# Side-chain variants of a minibinder against a membrane-bound protein

The target is a membrane-bound protein, or possibly one domain of it: MTNNFTQEVKKELLARVTELKDKFMKSEGFSSPFEYDWDEGVSAHFDFLQYGIRNGNPSIIAAVCDLTYNDDLHFFVADILKELTEKGIIK

The starting minibinder has 75 residues: PSYRELSKESKRLMKEFDSGVHSKEELEEMIRKANELIKGVEEAMDDEEYRIRLKGLRRFLIGLRDEIEDALRQQ

All structures and binding effects described here are computational predictions, not measurements.

## Around target D66 and L67

As far as binding the target goes, the binder mutation I52K is predicted to be neutral. I52, on helix 3, only grazes target D66, and lysine does the same, forming no salt bridge despite its positive charge. The starting design remains the baseline, the best design so far, on which each trial is built and judged.

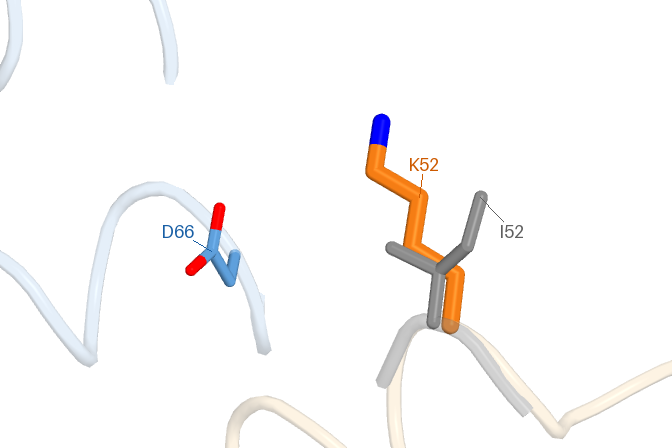
I52K beside target D66, with the old side chain gray, the new one orange and the target residue blue. Dashes in these pictures mark polar contacts in a single prediction; the text goes by what most predictions agree on, which may be fewer bonds.

Where Y3F is made, the binder's predicted affinity climbs. On helix 1, Y3 hydrogen-bonds to target H45 and the backbone of target L67. Phenylalanine lacks the hydroxyl and instead rests against H45, suggesting that nonpolar packing suits this spot better. Y3F joins the baseline.

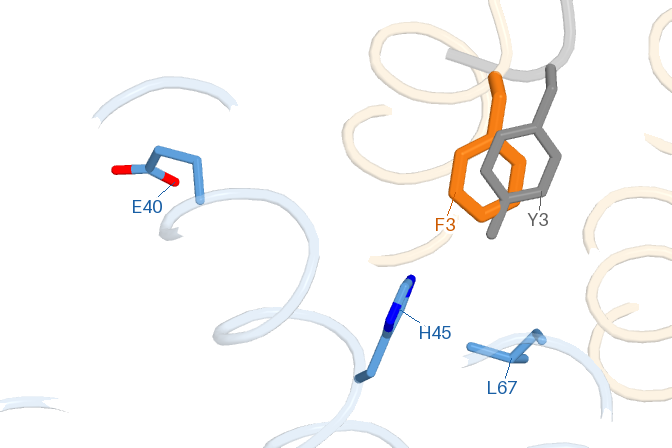
Y3F with target E40, H45 and L67.

Upon R59P, the modelled complex forms far less readily. R59, on helix 3, lies against target A63 and makes a salt bridge with target D66. The variant has no reliable bound structure, plausibly because proline removes these contacts and distorts the helix. R59 stays.

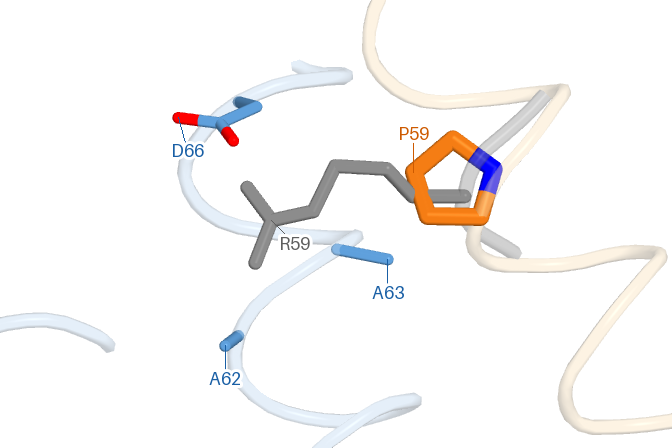
R59P with target A62, A63 and D66.

For predicted binding, R53I is strongly detrimental. R53, also on helix 3, lies across target L67 and Y69, and with isoleucine the binder cannot be placed with confidence. A shorter, wholly nonpolar side chain seems a poor substitute here, and R53 is kept.

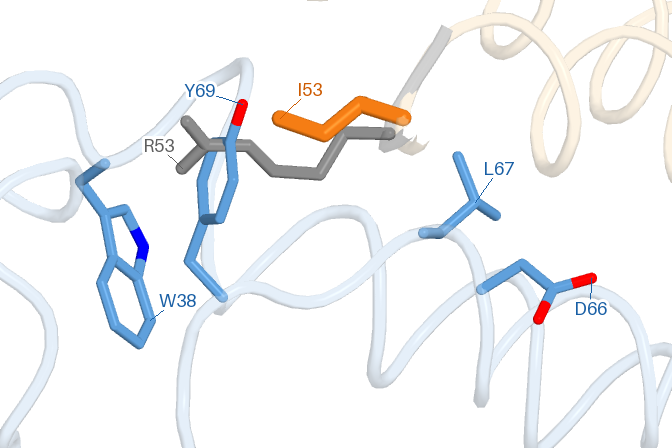
R53I with target W38, D66, L67 and Y69.

## Across the target's helices

With K11H, predicted affinity climbs sharply. K11, on helix 1, touches target A44 and F48 and forms a salt bridge with target D47. Histidine packs against all three and hydrogen-bonds to D47. Its compact, polar ring appears to fit this mixed surface well enough to outweigh losing both that salt bridge and the one between binder R59 and target D66. K11H joins the baseline.

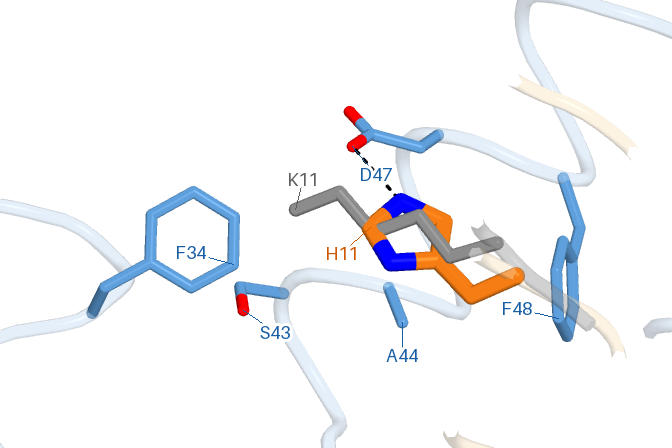
K11H with target F34, S43, A44, D47 and F48.

Upon E67W, the complex is expected to form far less readily. E67, on helix 3, hydrogen-bonds to target N57, whereas the variant gives no trustworthy binding arrangement. Tryptophan may be too bulky and unable to replace that bond. The baseline is unchanged.

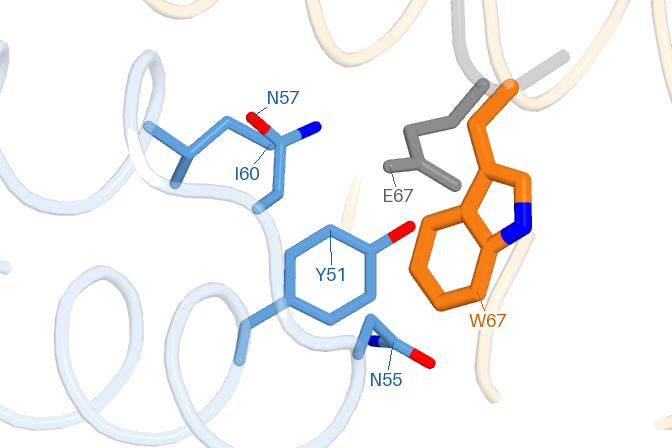
E67W with target Y51, N55, N57 and I60.

In terms of computed binding, I52R is neutral. Where isoleucine only brushes target D66, arginine packs against it and hydrogen-bonds to the backbone of target C65, D66 and T68. Binder H11 meanwhile loses its packing on target D47, which may offset the gain. I52 stays.

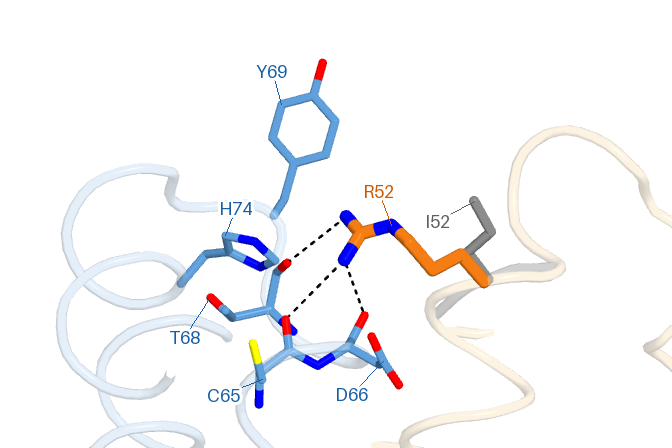
I52R with target C65, D66, T68, Y69 and H74.

Where E67S is made, predicted affinity slips. Serine exchanges the hydrogen bond to target N57 for one to target Y51, and binder D18 stops packing against Y51. The bond to Y51 apparently cannot make up for these losses, and the mutation is dropped.

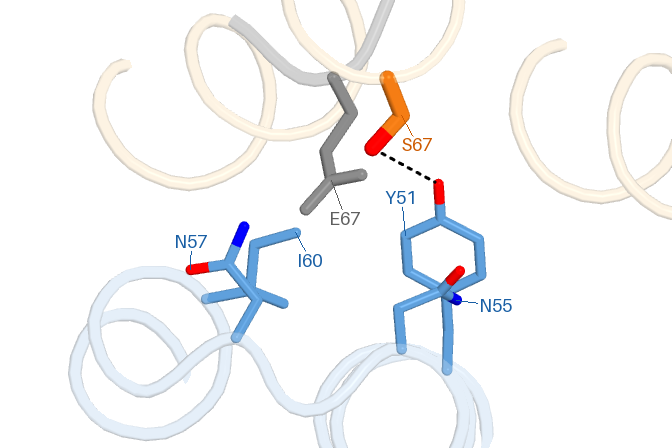
E67S with target Y51, N55, N57 and I60.

## The centre and rim of the interface

Upon L64Y, the modelled complex forms far less readily. Leucine and tyrosine at this helix 3 position both lean on target Y51, so the contacts do not explain the loss. The larger, more polar ring may simply fit less well. L64 is kept.

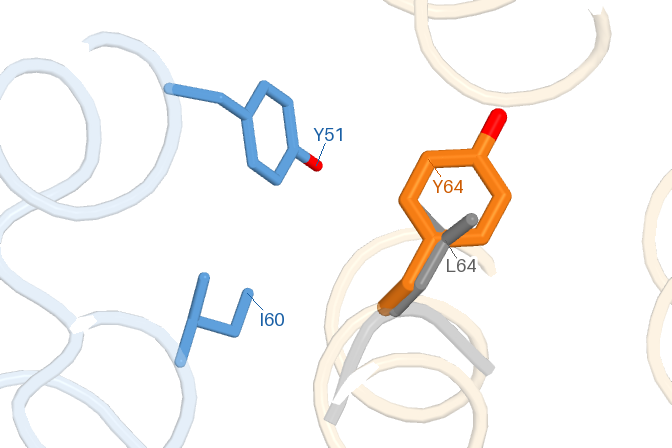
L64Y with target Y51 and I60.

As far as predicted binding goes, Y50K is neutral. Y50, on helix 3, has no lasting contact with the target, and lysine only skims target Y69, as befits a peripheral position. The baseline stands.

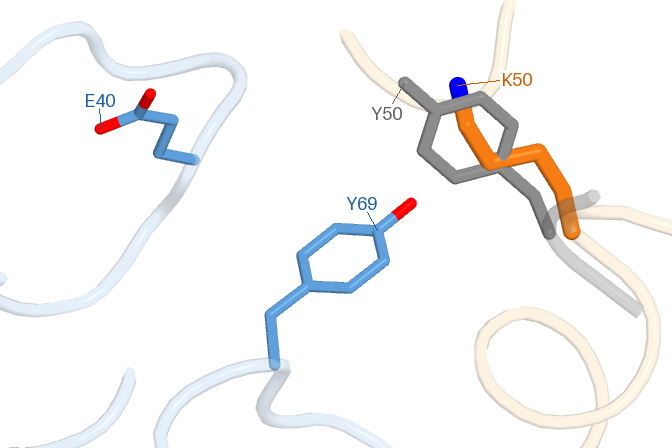
Y50K with target E40 and Y69.

With L64K, computed affinity falls steeply. Leucine's packing against target Y51 gives way to a complex that cannot be modelled reliably. Burying a charge is costly, and together with L64Y this suggests a need for a moderately sized hydrophobic side chain. L64 stays.

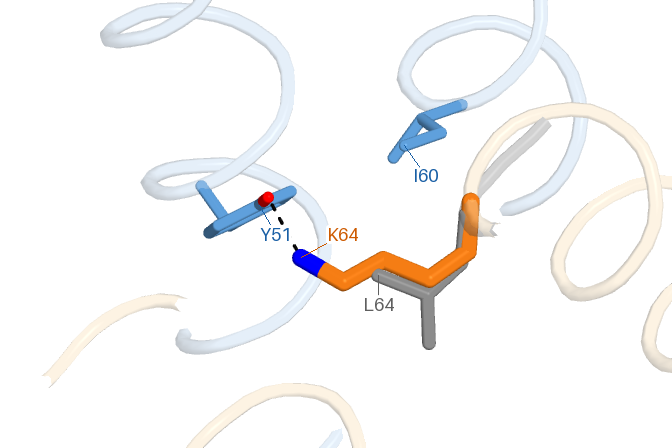
L64K with target Y51 and I60.

Upon R4Q, the complex is predicted to form about as readily. In the current baseline, R4 on helix 1 makes a salt bridge with target D37, while glutamine makes no persistent contact. That charge pair seems to contribute little. The mutation is not carried forward.

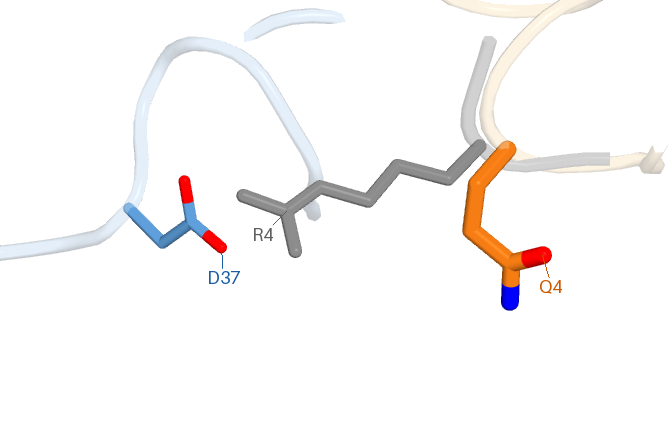
R4Q with target D37.

## Along binder helix 3

For modelled binding, G63A is neutral. G63 scarcely meets target N57 and I60, whereas alanine's methyl group rests on I60. Binder R59 regains its salt bridge with target D66, and binder E67 adds packing and a hydrogen bond to target Y51. These extra contacts bring no clear advantage, so G63 stays.

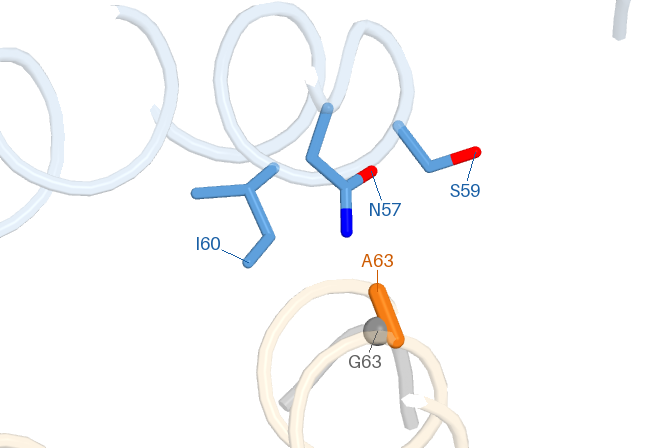
G63A with target N57, S59 and I60.

Where G63L is made, predicted affinity slips. Leucine reaches further than glycine, packing against target S59 and I60. Binder F3 and S7 also gain contacts with target H45, and binder E67 hydrogen-bonds to target Y51. These gains do not explain the decline, though the tolerance of alanine suggests that space is limited. The baseline is unchanged.

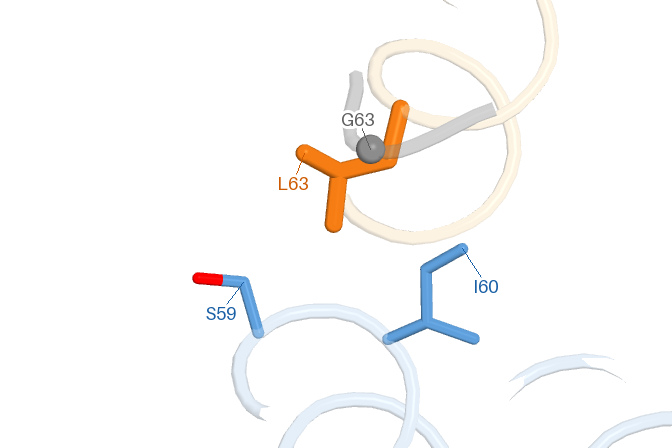
G63L with target S59 and I60.

Upon R53L, the complex is expected to form far less readily. Leucine preserves the packing on target L67 and Y69 but loses the salt bridge that R53 makes with target E40 in this baseline. Binder R59 gains contacts with target A62 and D66, without compensating. Since isoleucine also fares badly, arginine's reach and charge probably matter beyond its packing. R53 is kept.

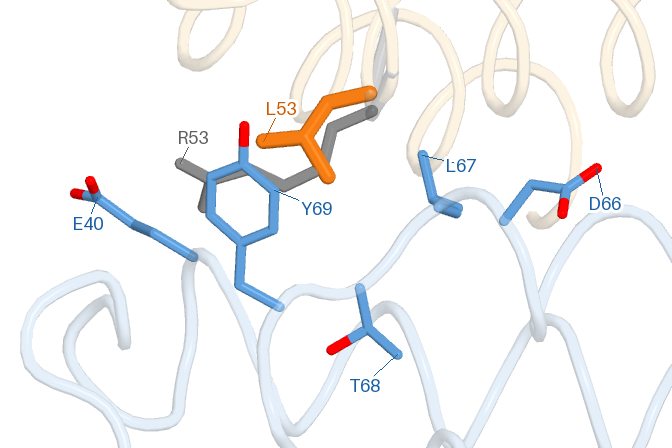
R53L with target E40, D66, L67, T68 and Y69.

As far as binding goes, G56E is predicted to be strongly detrimental. G56 lightly touches target A63, D66 and L67, and glutamate leaves the binder without a dependable placement. The helices may approach too closely to admit this side chain, and repulsion from D66 could add to the cost. G56 stays.

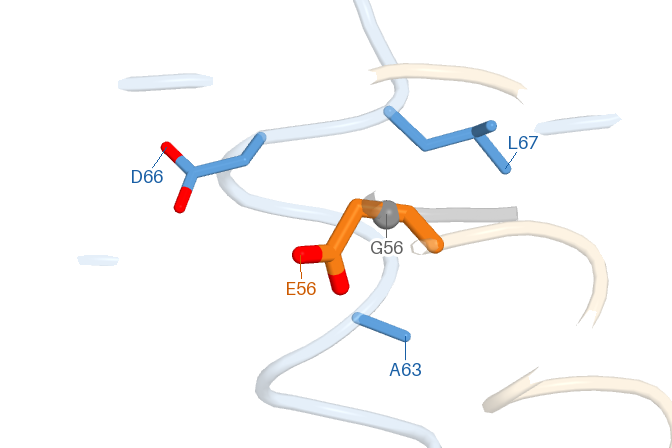
G56E with target A63, D66 and L67.

With E67H, predicted affinity climbs. Histidine keeps glutamate's hydrogen bond to target N57, adds one to target Y51, and packs against both as well as target N55. Binder R59 also gains hydrogen bonds to target S59. A medium-sized polar ring seems to span a site for which serine is too short and tryptophan too large. E67H joins the baseline.

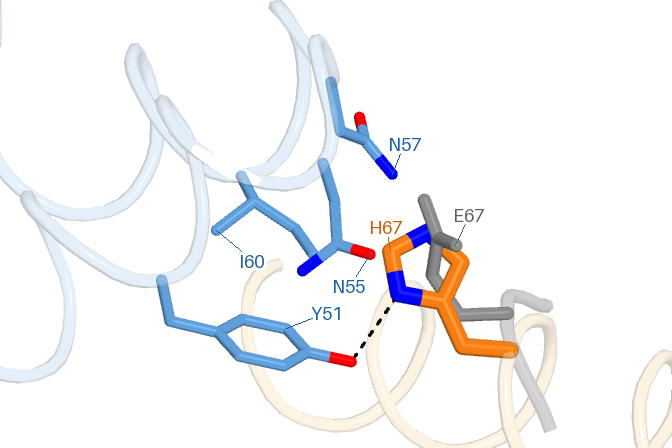
E67H with target Y51, N55, N57 and I60.

Upon G56V, the modelled complex forms far less readily. In place of glycine's close approach to target A63, D66 and L67, no convincing bound structure emerges. Valine is uncharged, so crowding is the likelier explanation shared with G56E. G56 is kept.

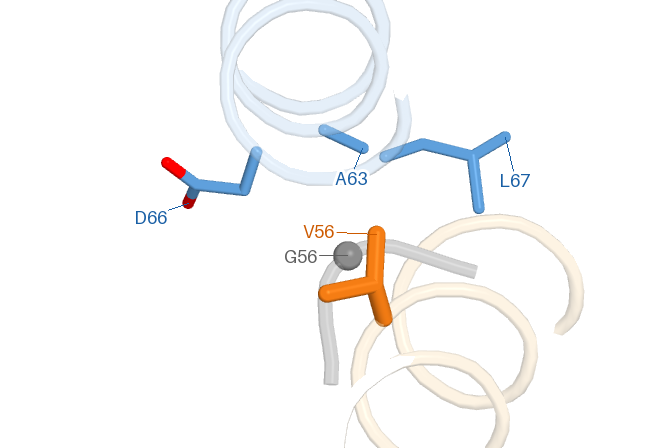
G56V with target A63, D66 and L67.

## The flank of binder helix 1

For computed binding, K8R is neutral. Neither lysine nor arginine holds a steady contact with the target from this helix 1 position, consistent with the lack of effect. K8 stays.

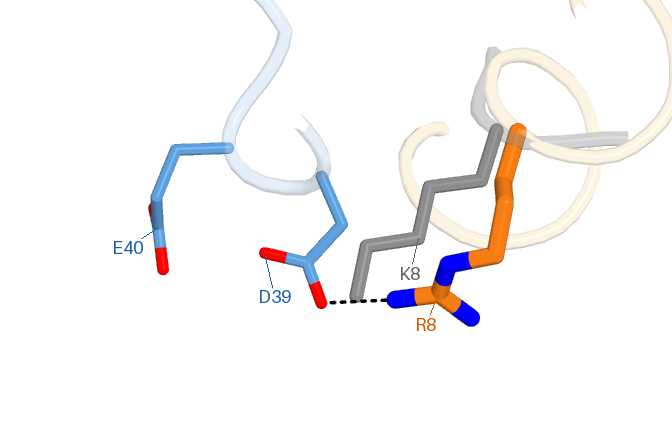
K8R with target D39 and E40.

## The interface as a whole

The best design carries Y3F, K11H and E67H and is predicted to bind far better than the start.

Its sequence is: PSFRELSKESHRLMKEFDSGVHSKEELEEMIRKANELIKGVEEAMDDEEYRIRLKGLRRFLIGLRDHIEDALRQQ

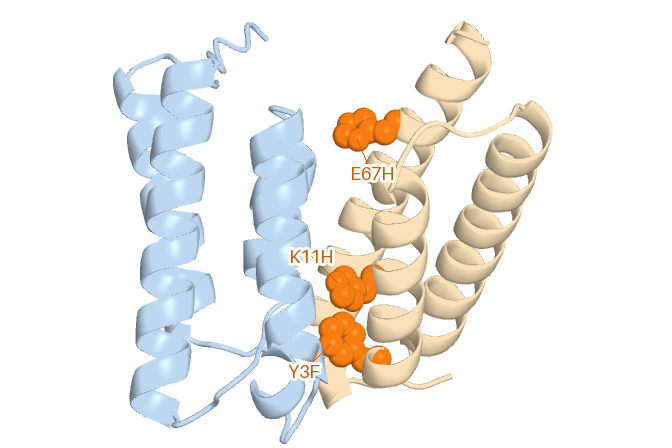
The final complex, with the target pale blue, the binder pale orange and the side chains changed by Y3F, K11H and E67H as orange spheres.

On binder helix 1, the predictions favor phenylalanine over tyrosine at position 3, which rests on target L67 in the final complex, and histidine at 11, against target A44, D47 and F48. Binder M14 covers target D47, F48 and Y51, while binder K15 and D18 form salt bridges with target D47 and R54, respectively. No trial tests these three positions.

On binder helix 3, the predictions favor arginine at 53 over target L67 and Y69, glycine at 56, glycine or alanine at 63, and leucine at 64 against target Y51. Histidine suits position 67, where it links target Y51 and N57. Binder R59 engages target S59 and A63 but is compared only with proline, and the untested binder F60 packs against target F48 and I60.

The changes to avoid, by these predictions, are shorter aliphatic residues at binder position 53, added bulk at 56, proline at 59, leucine at 63, tyrosine or lysine at 64, and serine or tryptophan at 67. Positions 4, 8, 50 and 52 tolerate the mutations tried without benefiting. Overall, the modelled target favors side chains matched to each site in size and polarity, and extra contacts alone do not ensure a better design.